# Minibinder design against a Chryseobacterium probable zinc-binding domain-containing protein

Target sequence: MRKQKEKYVKCPCCSIEKPRTEITVCLSILGKIIVKHYEMSASDAYEMLIDSNYIWACDDCLNRKKAIVAFPTFQNNELDSYLAYYDTDVTCRTCGTKFTFTKEEKKLWYETLKFRMESMPVNCLPCRKQVRLLKAQNNTLSEILKKDAHEISIEELKTLVDIYTQWDKQEKATYYERLITKKLKSL

Starting binder: MSSYSFDLSDPEDRRKVLKFLADILEDLDDDGFDFIGVSDSELKEAKSRIAKFASELRVELTKESKQ

The predicted pose of the binder on its target:
């Protein structure tokens, strides 16, 4: 209809306002989904895209490879799904540093690993590694410290010294260094 | 073309994917700090999928290193 106002929606990938005629790839994907799984007409795809939480990219972003096409049939979602993947910046919850969740990582995450679209990495890799290290060190300390002091081997005492030194707990590190010396003298 | 996509026919990209999967697997063993609303059964399924996919990629890398 000549008098109907053309609707524009912001592409979440490039932030540019796009008419429906520039969202053809993702609307085609969504049309197949809604016909098969919701018993709707493919012509309803545009209104469903606007009114729902599908993640999409405009045709220009797909053509320029700023986004890549998603395959919702490989995803594990109950409601909405990814129709495209594009890079997003994430602020690490621990250190505040920005890191990128890339479109390639997202494809693996949602299509191969089948994580739901509500999931995402929330800490940068260095912070994730630090948390894993601290947890492993705490578990090691707990297992060693369950023993009576005379039952702790020299190798286990060296492990305690290393951990407490890394934690900048010099008083405890020195204490266990002295126990190593004492144990060596008792041989 | 910008080279941010993984090309699984490229051995270097397979190594990057394996590193990514290993880091995720270690995170999943660390009490779910990266996920919202993920059940224990979903975590077990994810670990199984990571192990299976990583095994397949390692087999492909081994084949390519042989004469």
């Amino acid at each position: 209809m000549r008098k109907q106002k053309e609707k524009y929606v912001k592409c979440p990938c490039c932030s540019i306002e796009k008419p429906r005629t520039e969202i053809t790839v993702c609307l085609s994907i969504l049309g197949k989904i809604i016909v098969k799984h919701y018993e709707m007409s493919a012509s309803d795809a545009y209104e469903m895209l606007i009114d729902s939480n599908y993640i999409w990219a405009c045709d220009d972003c797909l053509n320029r490879k700023k986004a890549i096409v998603a395959f919702p049939t490989f995803q594990n979602n109950e409601l909405d799904s990814y129709l495209a993947y594009y890079d997003t910046d994430v602020t690490c919850r621990t250190c505040g540093t920005k890191f990128t969740f890339t479109k390639e990582e997202k494809k693996l995450w949602y299509e191969t690993l089948k994580f739901r679209m509500e999931s995402m990495p929330v800490n940068c890799l260095p912070c994730r590694k630090q948390v894993r290290l601290l947890k492993a060190q705490n578990n090691t300390l707990s297992e060693i410290l369950k023993k009576d002091a005379h039952e702790i081997s020299i190798e286990e005492l060296k492990t305690l010294v290393d951990i407490y030194t890394q934690w900048d707990k010099q008083e405890k590190a020195t204490y266990y260094e002295r126990l190593i010396t004492k144990k060596l003298k008792s041989l | 073309m910008s080279s941010y996509s993984f090309d699984l026919s490229d051995p270097e990209d397979r190594r990057k994917v394996l590193k990514f999967l290993a880091d995720i697997l270690e995170d999943l063993d660390d009490d779910g700090f990266d996920f919202i609303g993920v059940s224990d059964s979903e975590l077990k399924e994810a670990k199984s999928r990571i192990a299976k996919f990583a095994s397949e990629l390692r087999v492909e890398l081994t084949k390519e290193s042989k004469q």

All structures and binding outcomes here were computed, and none were measured.

1. The first variant combined Y4N, K19E and V38A. Binder loop residues Y4 and V38 had no stable target contacts, while K19, in helix 1, lay near the like-charged target K129. Predicted binding improved over the start, making this the working design. The pose shifted, N4 grazed target K103 and E104, and binder D31 and G32 gained backbone hydrogen bonds to target V122 or N123. Relief of charge repulsion may have helped, but no substitution was isolated.

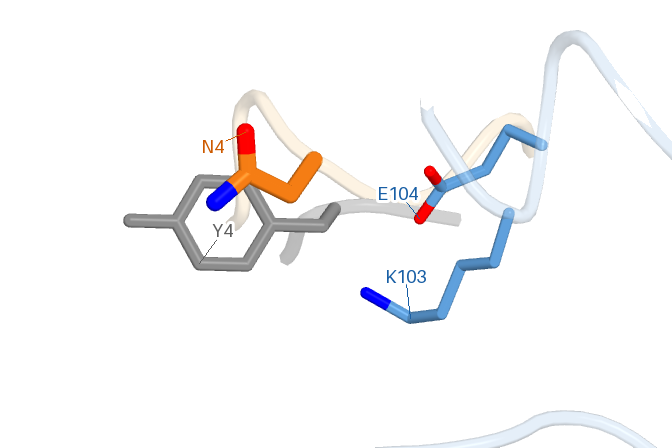
Y4N beside target K103 and E104, with the old side chain gray, the new one orange and target residues blue. Throughout, dashed lines are the polar contacts of just the one model drawn; the text goes by what most predictions agree on, which may be fewer bonds.

2. Next came S5G and E26F. Loop residue S5 had brushed target E104, and E26, in helix 1, had rested against target R132. Predicted affinity went down, and the working design stayed. F26 still met R132 and G5 made only glancing contacts. Binder G32 lost its backbone bond to target N123, a possible cost.

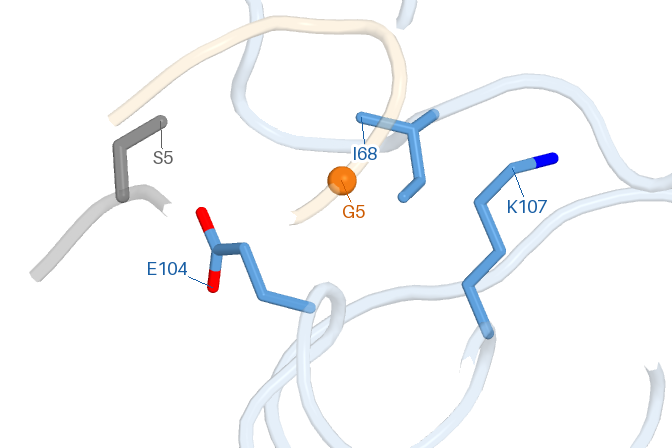
S5G near target I68, E104 and K107, with the old binder laid onto the new pose.

3. A22E and I24V altered helix 1, and T62A helix 2. Only I24 had steadily touched the target, at W109. Modelled affinity worsened, so the variant was dropped. V24 kept that contact and the other two remained free. The smaller valine may have filled the space less well, though the contacts showed no clear cause.

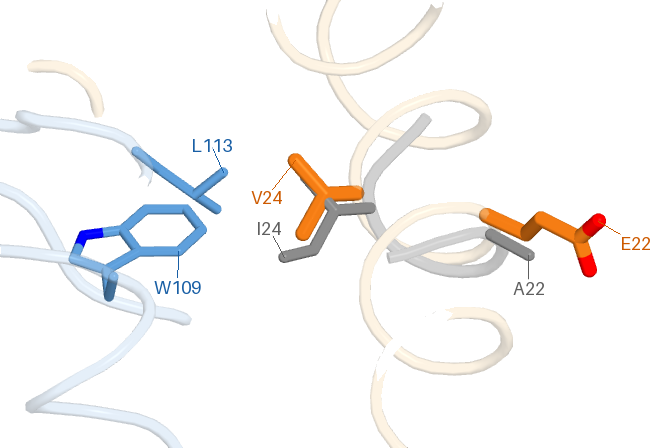
I24V and A22E, with target W109 and L113.

4. F33Y and A46N were tried together. F33, in the loop between the helices, had packed against target W109, P121 and R128, and A46, in helix 2, against target F115. The prediction placed this variant far below the working design, and it was discarded. No reliable pose emerged. Both substitutions brought polar groups to largely nonpolar contacts, and either could have been responsible.

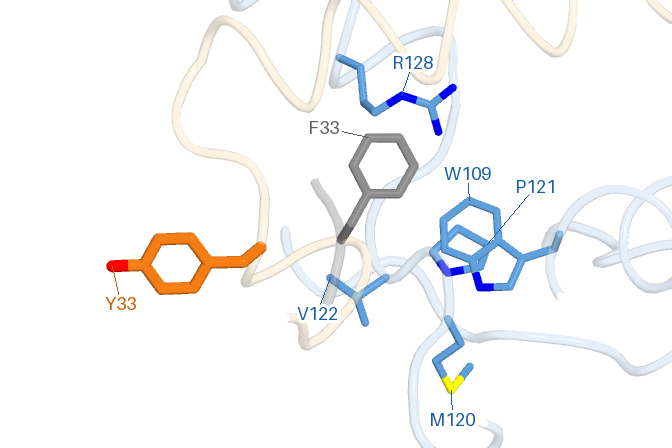
F33Y laid onto the earlier pose, near target W109, P121 and R128.

5. This variant carried D34Y, F35I and I50V. Loop residue D34 had formed a salt bridge with target R93 and a backbone bond with M120. Its neighbour F35 had lain against target W109, F115 and S119, and I50, in helix 2, against L113. Neither design was clearly the better predicted binder, so the working design stood. Y34 gave up the bridge but kept the backbone bond and reached target E118 and S119. I35 and V50 retained hydrophobic contacts, suggesting some tolerance for smaller nonpolar side chains.

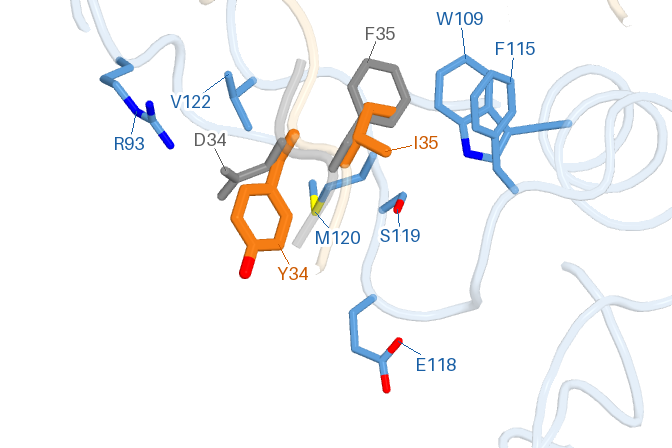
D34Y and F35I, with target R93, W109, F115, S119 and M120.

6. F20E changed helix 1, while D31F and F33L changed the central loop. F20 had packed against target E105 and L108, D31 had made a backbone hydrogen bond to target N123, and F33 had contacted W109, P121 and R128. Predicted binding worsened sharply, and none was kept. The complex could not be modelled with confidence. A carboxylate beside acidic E105 and nonpolar L108 was a plausible liability, though the loop substitutions may also have mattered.

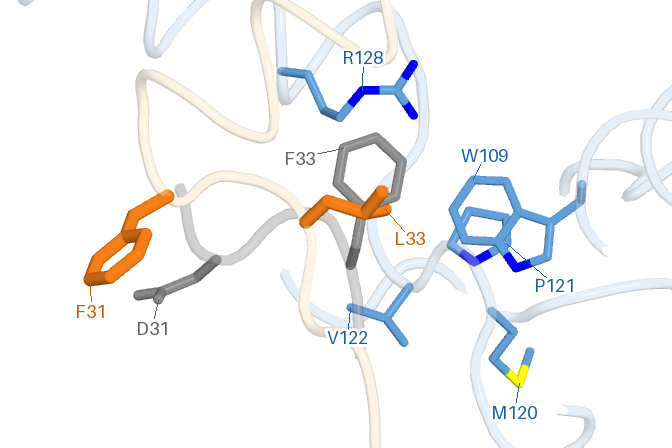
F33L and D31F laid onto the earlier pose, near target W109, P121, V122 and R128.

7. F33M and D34I replaced adjacent loop residues. F33 had sat against target W109, P121 and R128, while D34 had engaged target R93, M120 and V122. Computed binding improved, and this became the working design. I34 took over the former contacts of F33, while M33 moved to target N123, R128 and V131 and bonded to the backbone of N123. The loop apparently slid by a residue, letting both side chains pack, which may have outweighed losing the salt bridge to R93.

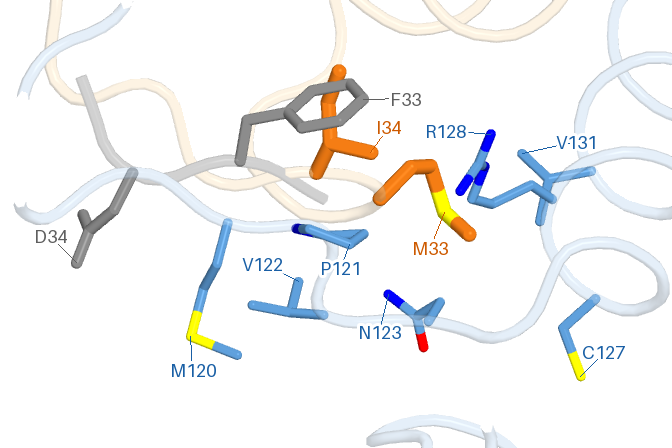
F33M and D34I near target P121, N123, R128 and V131, with the old binder laid onto the new pose.

8. E26W was paired with I36L. E26 had leaned on target R132, and loop residue I36 on target W109 and F115. Expected affinity fell, and both were set aside. W26 stayed against R132, while L36 touched only F115. Leucine's different branching may have fitted poorly, or position 26 may have favored an acid near the arginine.

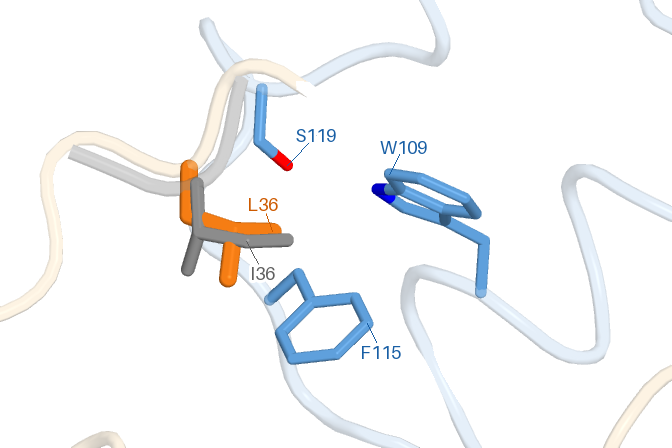
I36L with target W109, F115 and S119.

9. D27E and I36S followed. D27, in helix 1, had formed salt bridges with target R128 and R132, and I36 had covered target W109 and F115. Predicted affinity was much worse, leaving the working design unchanged. No dependable pose was found. Serine offered little to aromatic rings, and the longer glutamate may have misplaced the charge.

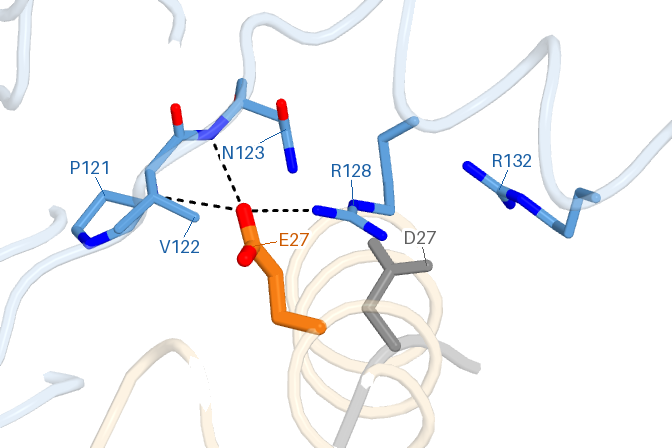
D27E with target R128 and R132.

10. S5G and A22E returned, now with P11V. S5 had packed against target K107, while P11 and A22, in helix 1, had no lasting target contacts. The prediction put this variant above the working design, which it replaced. G5 skimmed target I68, E104 and K107, V11 and E22 stayed free, and binder F6 gained target E105. The contacts did not readily explain the gain. Since S5G and A22E had each appeared in a weaker variant, the accompanying sequence probably mattered.

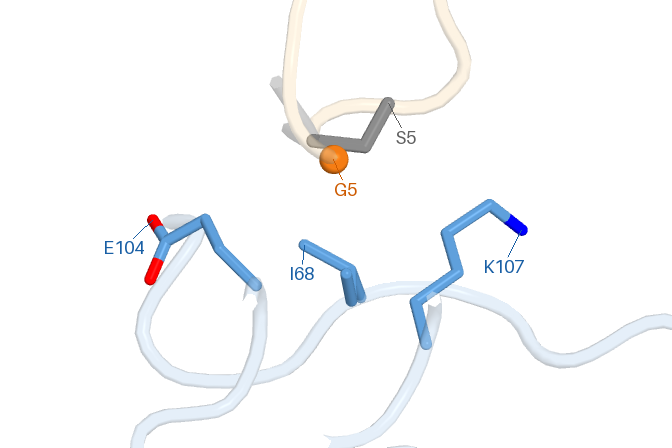
S5G with target I68, E104 and K107.

11. D29Q and I36Y both lay in the central loop. D29 had just reached target K135, and I36 had packed against target W109 and F115. The working design was by far the better predicted binder and was retained. Q29 lost its contact, and Y36 left both rings, only grazing target S119. Binder M33 also lost its bond to the target N123 backbone, suggesting that tyrosine's bulk had disturbed the loop.

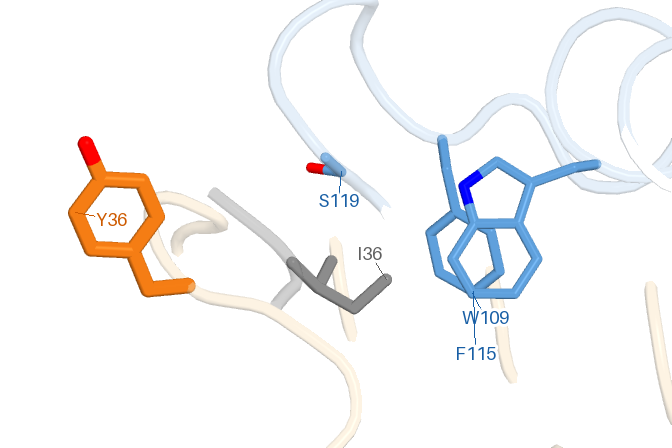
I36Y with target W109, F115 and S119.

12. F20I and R49F changed a residue in each helix. F20 had contacted target E105, L108 and W109, and R49 had hydrogen-bonded to the backbone of target L113. Modelled binding improved, and both entered the working design. I20 kept E105 and L108, F49 packed against target T112 and L113, and binder M33 gained a backbone bond to target V122. A ring may have suited that largely nonpolar surface better than arginine, although neither substitution was tested alone.

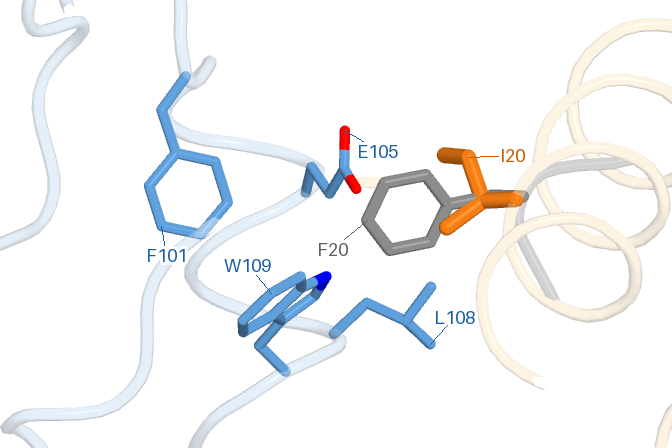
F20I with target F101, E105, L108 and W109.

13. I36V came with E42D. I36 had touched target W109 and F115, and E42, in helix 2, had formed a salt bridge with target R116. Predicted binding persisted roughly unchanged, and the working design remained. V36 kept only F115, and the shorter D42 lost the bridge. Both lost contacts therefore seemed dispensable, and valine may have been tolerated because it shares isoleucine's β-branching.

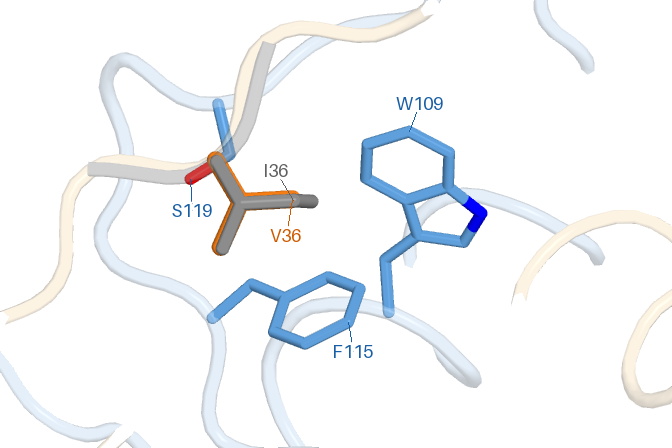
I36V with target W109, F115 and S119.

14. F6E, I20V and D27L were combined. Loop residue F6 had rested on target E104, I20 on E105 and L108, and D27 had paired with target R128 and R132. Computed affinity dropped steeply, and the variant was not kept. Its placement on the target was uncertain. Likely costs included an acid introduced beside E104 and the loss of the charge facing the arginines.

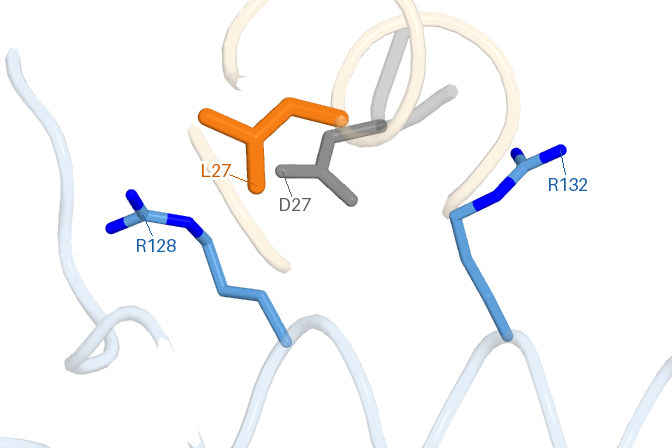
D27L with target R128 and R132.

15. S3D and G5I altered the N-terminal loop, and L21P helix 1. S3 had met target K65, G5 had skimmed target I68, E104 and K107, and L21 had packed against target L113. Predicted affinity worsened greatly, and the working design stood. No trustworthy pose resulted. Proline may have disrupted the helix, though its effect was not separated from the others.

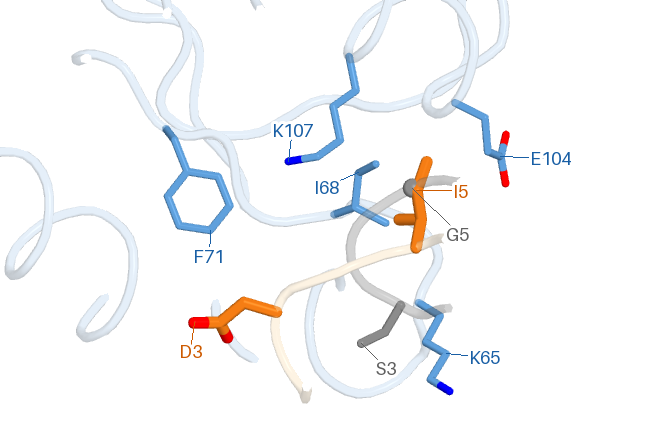
G5I and S3D with target K65, I68, E104 and K107.

The best design was variant 12, carrying Y4N, S5G, P11V, K19E, F20I, A22E, F33M, D34I, V38A and R49F. It was predicted to bind far better than the start, with a confidently modelled interface.

Final binder: MSSNGFDLSDVEDRRKVLEILEDILEDLDDDGMIFIGASDSELKEAKSFIAKFASELRVELTKESKQ

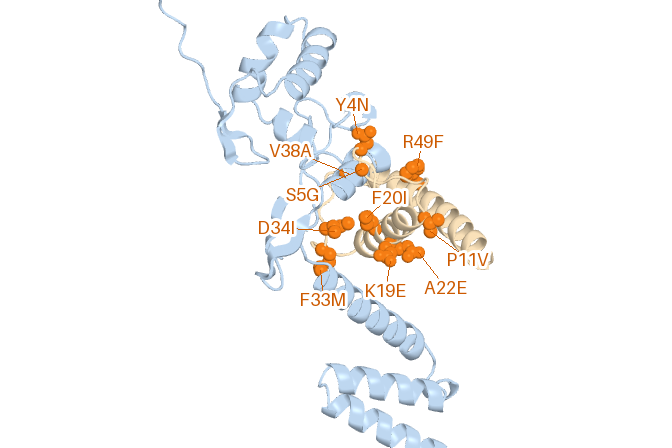
The final complex, with the target pale blue, the binder pale orange and side chains that differ from the start as orange spheres.

The predictions favored nonpolar cover for target L108, W109, T112, L113 and F115, supplied by binder V17, I20, L21, I24, F49, I50 and F53. In the central loop they favored flexible M33 beside I34, packing around target P121 and R128, with backbone hydrogen bonds along target S119 to N123. Position 36 did best with a β-branched hydrophobic residue. Binder acids D23, D27 and D30 complemented target R128, R132 and K135, whereas the salt bridge from binder E42 appeared optional.

Because substitutions always came in groups, the cautions are inferences. The predictions disfavored acids facing target E104 and E105, added polarity at binder positions 33, 36 and 46, aromatic residues at 26, replacement of D27, and proline in the middle of helix 1.